Designing an antibody Fv against a bacterial ACB domain-containing protein

Target, a bacterial ACB domain-containing protein: MSDLQARFDQAQIDVKGLSERPANMTLLRLYALYKQGAEGDAHGDKPGFTDIVGRYKFEAWEGLKGTLQDEAKQKYIDLVEELKSGATT

Starting Fv: VH: QVQLVQSGAEVKKPGSSVKVSCKASGGTSDFSMTSWVRQAPGQGLEYLGYILALIDRARYNQKFKGRVTITADKSTSTAYMELSSLRSEDTAVYYCARSVISVNTLDLFPYWGQGTMVTVSS VL: DVVMTQSPLSLPVTLGQPASISCRSSQSLLDSNGDIQLYWFQQRPGQSPRRLIYKNSNRDSGVPDRFSGSGSGTDFTLKISRVEAEDVGVYYCMQGLTDSITFGQGTKLEIK

Structure prediction before any mutation:
């Protein structure tokens, strides 16, 4: 397991321990960065058109197309650290 | 109850661009969707596309391939539709319509703007 | 794209008589939640479209109970039990199953 992968895994644990729930935009970005880091570019079936929450999640992930998996992992880690420190919401 | 107010009528020359605004007031949700529909004189309704404003993602009817751009300004609750390379066939009333979340699913088009007439003539 | 076909395109009706408008889709409009993604709109002369019926059979608030929607599979119907003068306008069906939203051609209802 690479140092980056270990830090990515730890960030996934840390995000569950946040004292305040992040804003909806931040939650979508966390989701998208996680998916891009773990699985790469968006793939699979889109949620049904009227599944608006699922659509937002899929579109956020698709918006990261072309971001390298390791880059997405690092951005995910950075965002979780900003949330832990209170530098962002 | 959401109210949608659109910008005023426009007269444009062929080859130019038009940008129509749609300001929303009343009930709001992070997960709403704003869509654009047009209607040429004496014709039916034609879908242009939509925007998911929270994440700034838009999808377009392929018929307009690169001529339509839909944007949003969350701070003013305003969506915009820009149509470029205008032709006489683009003469129409342009409507915005808003879909809102209901029980975690999208409730399609309960709210419509008053319409914006765009006339393309030389 | 899902093709929506309305008939008739012109519907002259005597006041107080029933009216029926047909809409056919090129594919099933049933989504994975069991909802039928078929909608009916009314456009009175000079006005914006107004939603009458959502998800096949549900009447919007403020829509008179003389309007009803029904259908299944690919065949759908809007019925007006007794046409009133205020019902003059164009009626559109719309599919909301896909993000390539499509409308029927419209049915112009007139009082003869």
């Amino acid at each position: 397991m690479s140092d980056l992968q270990a830090r990515f895994d730890q960030a996934q644990i840390d995000v569950k321990g946040l004292s305040e729930r992040p804003a909806n935009m931040t939650l979508l970005r966390l989701y998208a960065l996680y998916k891009q880091g773990a699985e790469g570019d968006a793939h699979g079936d889109k949620p049904g058109f009227t599944d608006i929450v699922g659509r937002y999640k899929f579109e956020a992930w698709e918006g990261l197309k072309g971001t390298l998996q390791d880059e997405a992992k690092q951005k995910y880690i950075d965002l979780v650290e900003e949330l832990k420190s209170g530098a962002t919401t | 109850q959401v109210q949608l107010v659109q910008s005023g009528a426009e007269v444009k020359k062929p080859g130019s661009s038009v940008k129509v605004s749609c300001k929303a007031s009343g009930g709001t949700s992070d997960f709403s969707m704003t869509s654009w529909v047009r209607q040429a004189p004496g014709q039916g309704l034609e879908y242009l596309g939509y925007i998911l404003a929270l994440i700034d993602r838009a999808r377009y009817n392929q018929k307009f391939k690169g001529r339509v751009t839909i944007t949003a300004d969350k701070s003013t609750s305003t969506a915009y539709m820009e149509l470029s390379s205008l032709r006489s066939e683009d003469t129409a009333v342009y409507y915005c319509a808003r879909s809102v979340i209901s029980v975690n699913t999208l409730d399609l088009f309960p709210y419509w703007g008053q319409g914006t007439m765009v006339t393309v003539s030389s | 794209d899902v093709v929506m076909t309305q008939s008739p395109l012109s519907l002259p009706v005597t006041l107080g008589q029933p009216a029926s408008i047909s809409c056919r889709s090129s594919q099933s409009l049933l989504d994975s939640n069991g909802d039928i993604q078929l909608y009916w709109f009314q456009q009175r002369p000079g006005q914006s479209p107004r939603r009458l019926i959502y998800k096949n059979s549900n009447r919007d608030s403020g829509v008179p109970d003389r309007f009803s929607g029904s259908g299944s599979g690919t065949d759908f119907t809007l019925k007006i039990s007794r046409v009133e003068a205020e019902d003059v306008g164009v009626y559109y069906c719309m599919q909301g199953l896909t993000d390539s939203i499509t409308f029927g051609q419209g049915t112009k209802l007139e009082i003869k």

Antibody residues carry H: (heavy) or L: (light) and are numbered sequentially along each chain; target residues have no prefix. All structures and binding effects are a prediction model's presumably reasonable estimates, not measurements.

The site joins a helical surface to a loop. On the helices, CDR-H1 and CDR-H2 cover N24, L28 and Y56, while H:R57 and H:R59 pair with the acidic E59 and E62. In the loop, F49 sits among side chains from both antibody chains, and T50 meets CDR-H3. Each step makes swaps in the template, the best design so far.

1. H:F31->S/H:I55->M/H:L108->H is likely a wash. Serine gives up the ring's contacts with N24 and Y56, methionine keeps L28 and Y56 but leaves E59 and A60, and histidine still meets F49. The pose shifts, trading CDR-H1 hydrogen bonds for new contacts at T50 and I52, which may compensate. The template stays.

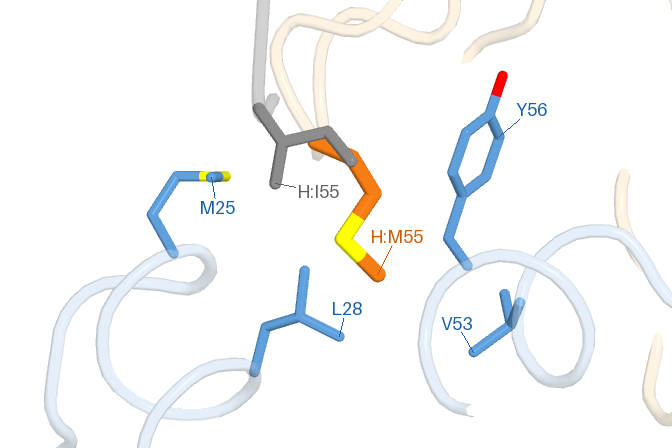
H:I55->M near M25, L28, V53 and Y56, with the old binder laid onto the new pose, the old side chain gray, the new one orange and target residues blue. Only one of the repeated predictions is pictured each time, with dashes for its possible hydrogen bonds; the description keeps to bonds found in a majority of the models.

2. Predicted binding after H:I101->V/H:L106->F is about the same. Both CDR-H3 positions remain hydrophobic and against I52, which seems to tolerate partners of different sizes. H:F106 loses the backbone hydrogen bond with T50, while L:Q37 gains contact there. Neither swap is kept.

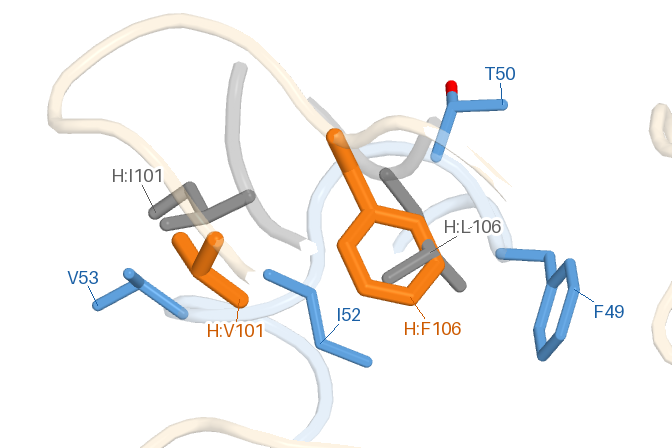
H:L106->F and H:I101->V beside F49, T50, I52 and V53.

3. It seems that H:F31->Y/L:Q37->Y, placed in the template, is inconsequential for predicted binding. H:Y31 preserves the aromatic contact with N24 and Y56, and L:Y37 in CDR-L1 rests against T50, which glutamine only grazes. Lost contacts elsewhere with Y56 and E59 may offset that gain, and the template is unchanged.

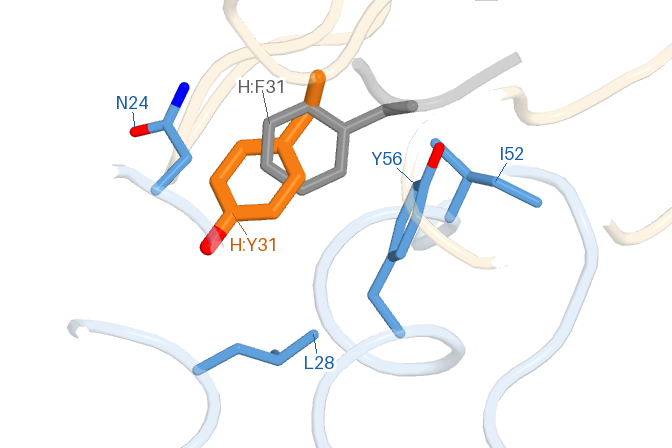
H:F31->Y beside N24, L28, I52 and Y56.

4. The model says H:F31->Y/H:Y50->M/H:L54->A weakens the interface, and the swaps are dropped. The variant cannot be placed reliably, so its contacts are unknown. Since H:Y31 is tolerated in step 3, suspicion falls on CDR-H2, where methionine removes a ring from beside F49 and alanine shortens the side chain covering L28 and Y56.

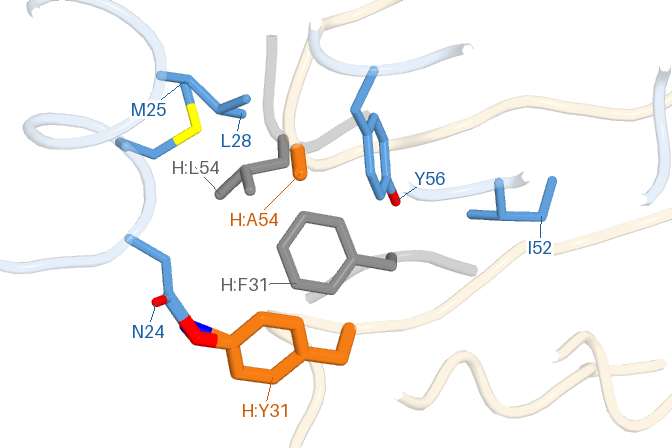
H:F31->Y and H:L54->A with N24, M25, L28, I52 and Y56.

5. H:R57->K/L:I101->F is likely a large setback and is discarded. In the template, H:R57 in CDR-H2 forms salt bridges with E59 and E62, and L:I101 in CDR-L3 lies against F49. Lysine may miss arginine's hydrogen-bond geometry, or phenylalanine may crowd F49, but there is no trustworthy pose to check either idea.

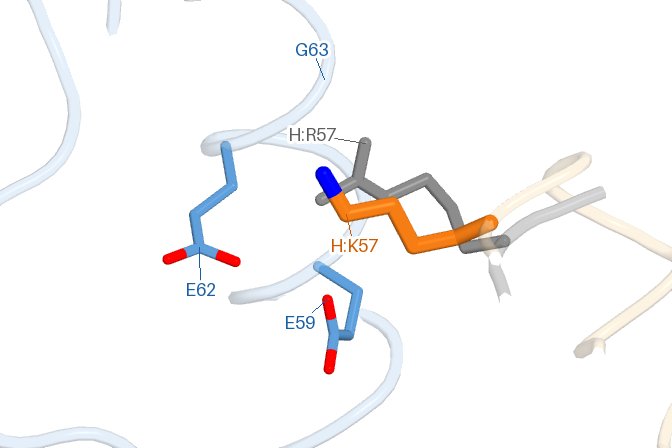
H:R57->K with E59, E62 and G63.

6. Predicted binding after H:L108->I/L:D99->E is much stronger, and this variant becomes the template. In CDR-L3, glutamate retains aspartate's contact with F49 and salt bridge to R55. In CDR-H3, isoleucine eases away from F49, only brushing it and T50, while L:Q37 settles against T50. The longer acid may reach R55 more comfortably, but these modest contact changes do not explain so large a gain, and neither swap can be credited alone.

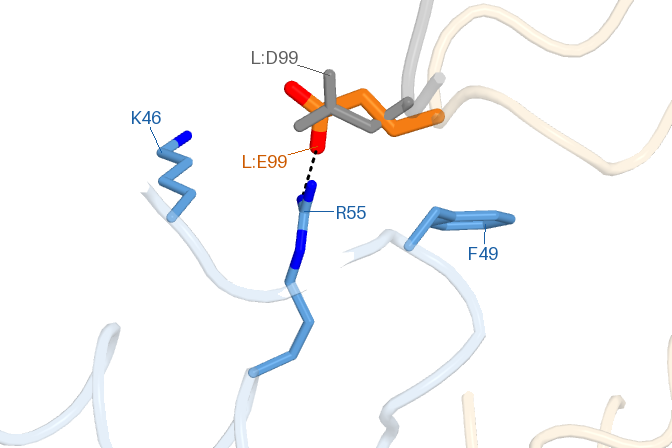
L:D99->E beside K46, F49 and R55.

7. H:R57->K/L:T98->N appears unfavorable to modelled binding and is not kept. Lysine still touches E59 but loses both the salt bridge and the hydrogen bond to its backbone. The CDR-L3 position only skims F49 before and after. The arginine is therefore the likelier loss, suggesting that positive charge alone is insufficient here.

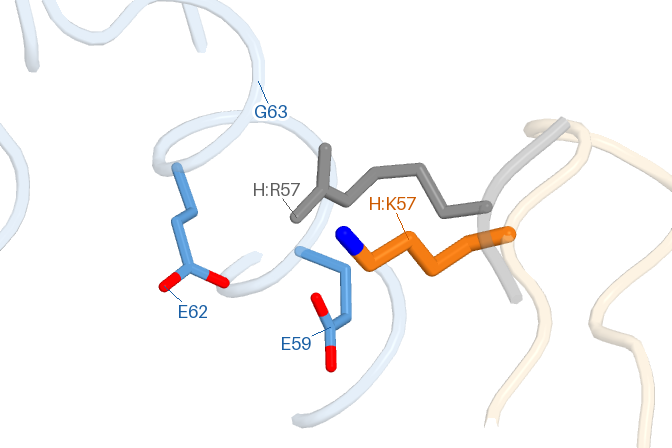
H:R57->K beside E59, E62 and G63.

8. According to the model, H:D30->S/H:L54->M/H:I108->L greatly weakens the interface, so the template stands. Serine keeps a hydrogen bond to N24 but loses the one from its backbone to Y56. Methionine leaves N24 while holding M25, L28 and Y56, and the restored leucine returns to F49. Either a poorer fit around N24 or the partial reversal of step 6 could be responsible.

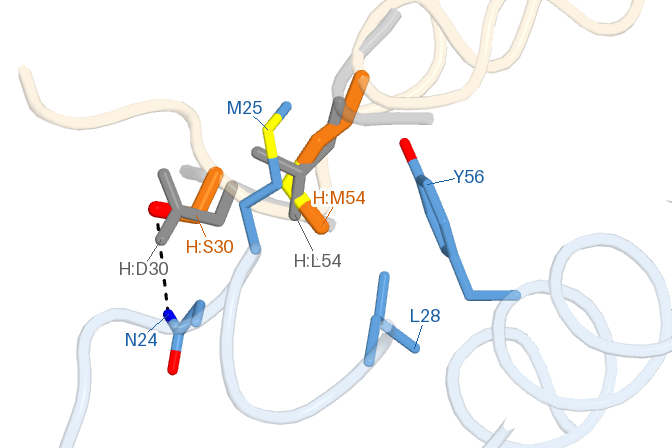
H:L54->M and H:D30->S near N24, M25, L28 and Y56.

9. H:S32->T/L:L97->F/L:E99->D is likely a major setback and is set aside. The contacts explain little: threonine keeps its backbone bond to Y56, phenylalanine remains marginal to F49, and aspartate still pairs with R55. The result fits a preference for the longer L:E99, although added bulk at the other positions may also matter.

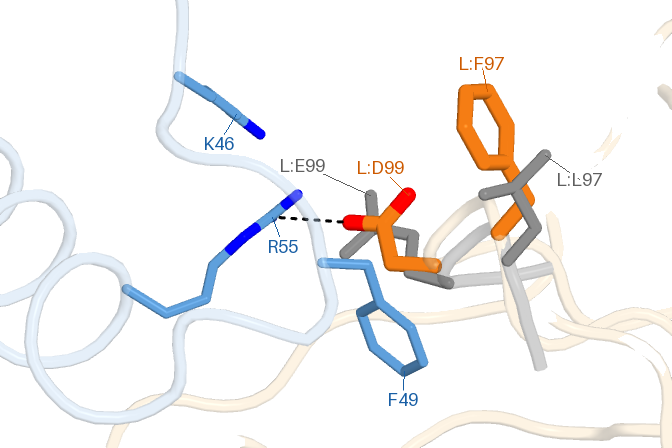
L:E99->D and L:L97->F near K46, F49 and R55.

10. Computed binding after H:F31->L/H:L52->R/H:R59->I is about the same, and the template stays. Leucine still covers N24 and Y56, though not V53. H:I59 gives up the salt bridges to E59 and E62 but removes a positive charge near K46. H:R52 stays against Y56 and forms its own bridge to E59, so relocating the arginine within CDR-H2 may roughly balance out.

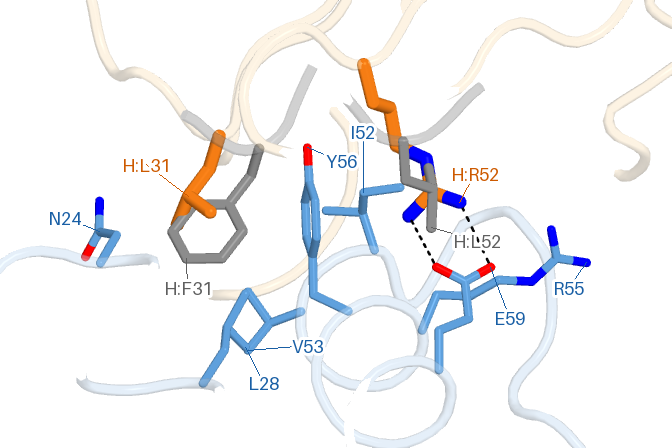
H:L52->R and H:F31->L among target residues including N24, V53, Y56 and E59.

11. It seems that H:L54->I/H:R57->G/L:T98->I is highly unfavorable to predicted binding, and it is discarded. H:I54 exchanges leucine's broad contact with N24, M25, L28 and Y56 for a backbone hydrogen bond to N24. Glycine has no side chain to offer E59, and L:I98 remains at the fringe of F49. The pose shifts and H:D30 loses its hold, plausibly because CDR-H2 no longer anchors the helical surface as before.

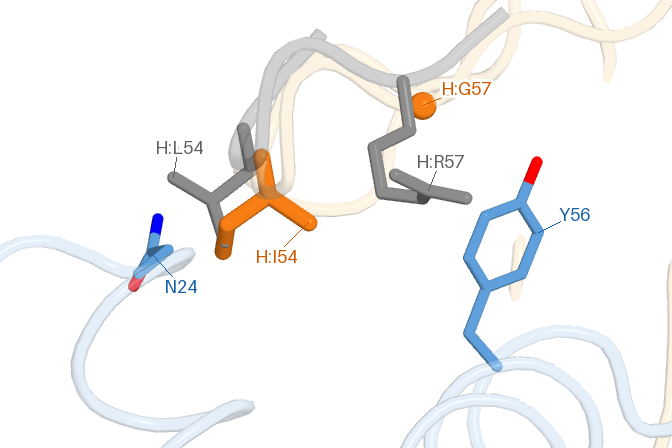
H:L54->I and H:R57->G near N24 and Y56, with the old binder laid onto the new pose.

12. The model says H:I55->V/H:V100->I/H:V103->E strengthens the interface, and all three swaps enter the template. The smaller H:V55 keeps Y56 and A60 and exchanges E59 for L28, a more natural partner for a hydrocarbon side chain. Nearby, H:R57 gains contact with E62 but loses its bond to the E59 backbone. Neither CDR-H3 position touches the target steadily before or after, though indirect effects cannot be excluded.

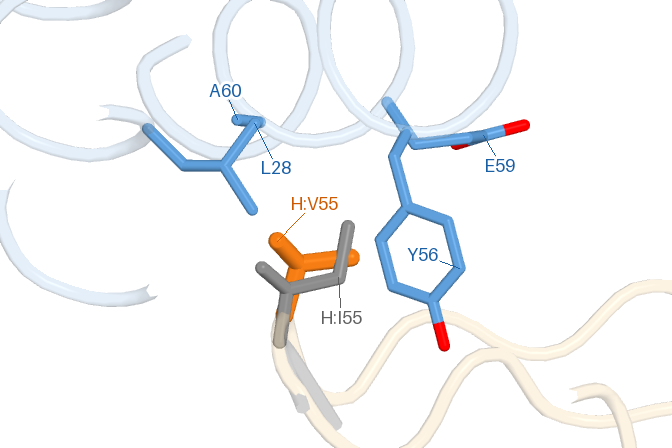
H:I55->V beside L28, Y56, E59 and A60.

13. H:R57->Q/H:T105->N is likely a severe setback and is dropped. Neutral glutamine lies against Y56, abandoning E59, E62 and G63 along with the salt bridge, and H:V55 loses L28. The CDR-H3 position is peripheral with either side chain, so the evidence again points toward the arginine.

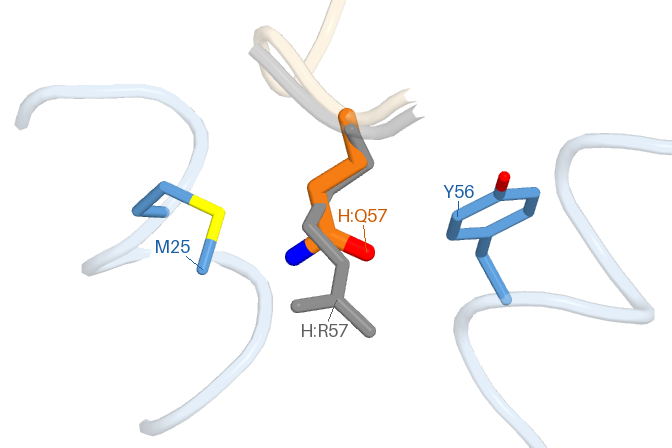
H:R57->Q near M25 and Y56, with the old binder laid onto the new pose.

14. Binding after L:Q37->A/L:E99->V is expected to be much weaker, leaving the template in place. Valine preserves contact with F49 but cannot make the salt bridges that L:E99 now forms with K46 and R55. Alanine scarcely reaches T50, and CDR-H1 loosens at N24 and Y56. Lost charge pairing is a plausible cause, though it is not isolated.

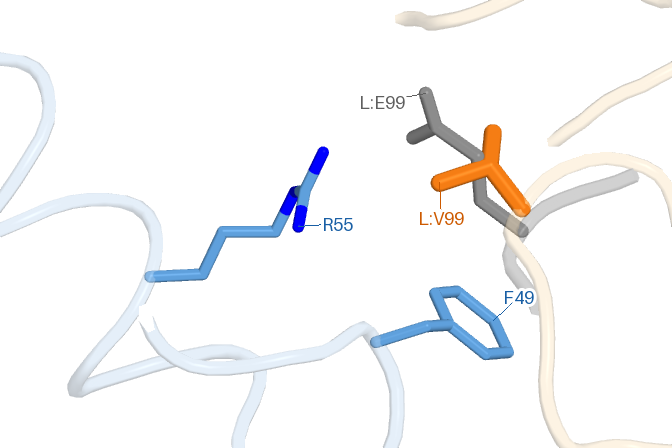
L:E99->V near F49 and R55, with the old binder laid onto the new pose.

15. Placed in the template, H:F31->R/H:M33->L/L:Q37->W appears strongly unfavorable to modelled binding and is not retained. Arginine finds no stable partner where phenylalanine covers N24 and Y56. Leucine keeps F49 and adds I52, and tryptophan stays on T50, but the pose shifts and hydrogen bonds to Y56 and R55 disappear. Since step 1 tolerates losing the H:F31 ring, the new charge or bulk may be the greater problem.

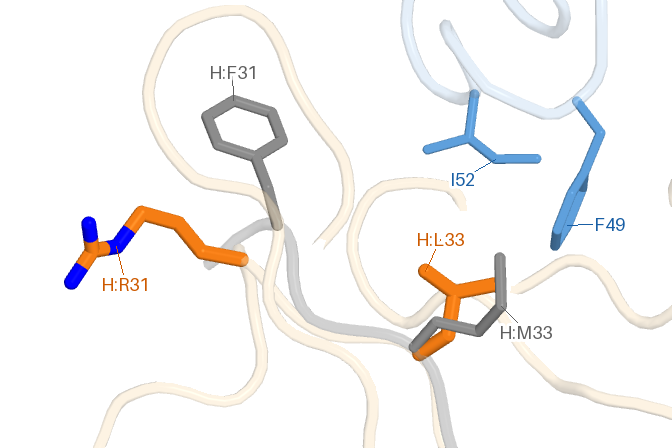
H:F31->R and H:M33->L with F49 and I52, the old binder laid onto the new pose.

16. The model says H:F31->Y/L:G96->N/L:L97->T sharply weakens the interface, and the template stands. No dependable pose emerges. H:Y31 is tolerated in step 3, which casts suspicion on the CDR-L3 swaps. In the template those positions only skirt the target's F49 loop, so changing them, especially the flexible glycine, may act by distorting CDR-L3.

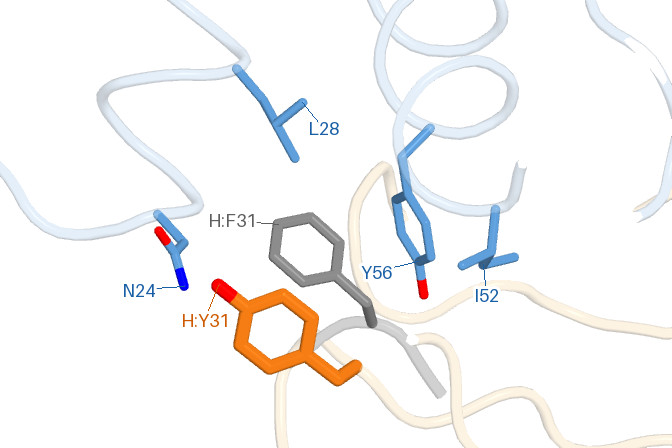
H:F31->Y with N24, L28, I52 and Y56, the variant laid onto the earlier design's pose.

The best design combines steps 6 and 12, carrying H:I55->V/H:V100->I/H:V103->E/H:L108->I/L:D99->E. It is predicted to bind far better than the start, with a confidently modelled interface.

Final Fv: VH: QVQLVQSGAEVKKPGSSVKVSCKASGGTSDFSMTSWVRQAPGQGLEYLGYILALVDRARYNQKFKGRVTITADKSTSTAYMELSSLRSEDTAVYYCARSIISENTLDIFPYWGQGTMVTVSS VL: DVVMTQSPLSLPVTLGQPASISCRSSQSLLDSNGDIQLYWFQQRPGQSPRRLIYKNSNRDSGVPDRFSGSGSGTDFTLKISRVEAEDVGVYYCMQGLTESITFGQGTKLEIK

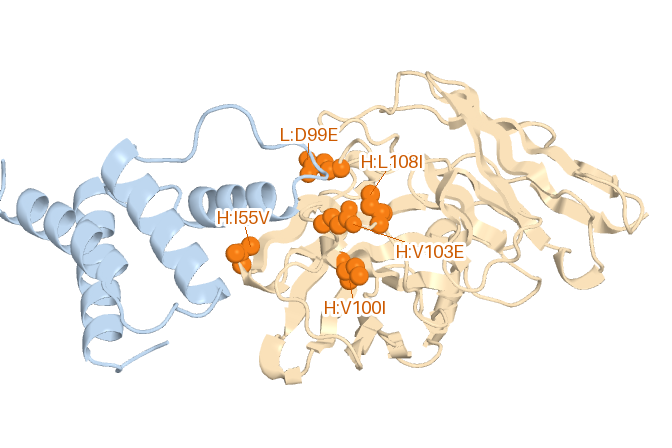
The final complex, with the target pale blue, the binder pale orange and side chains that differ from the start as orange spheres.

For this target, the predictions favor hydrophobic cover over F49 and Y56, flanked by long, complementary charged side chains. H:M33, H:Y50, H:L106 and L:I101 surround F49, while H:F31, H:L52, H:L54 and the compact H:V55 enclose Y56. Arginine at H:57 pairs with E59, and glutamate at L:99 pairs with K46 and R55. Polar H:D30 meets N24, L:D31 and L:Q37 meet T50, and hydrophobic CDR-H3 residues of varying size suit I52.

Because swaps always come in groups, preferences at single positions remain inferences. The predictions argue most consistently against replacing H:R57, even with lysine, or H:L54, even with another hydrophobic residue. They also discourage shortening or neutralizing L:E99 and altering the CDR-L3 residues just before it.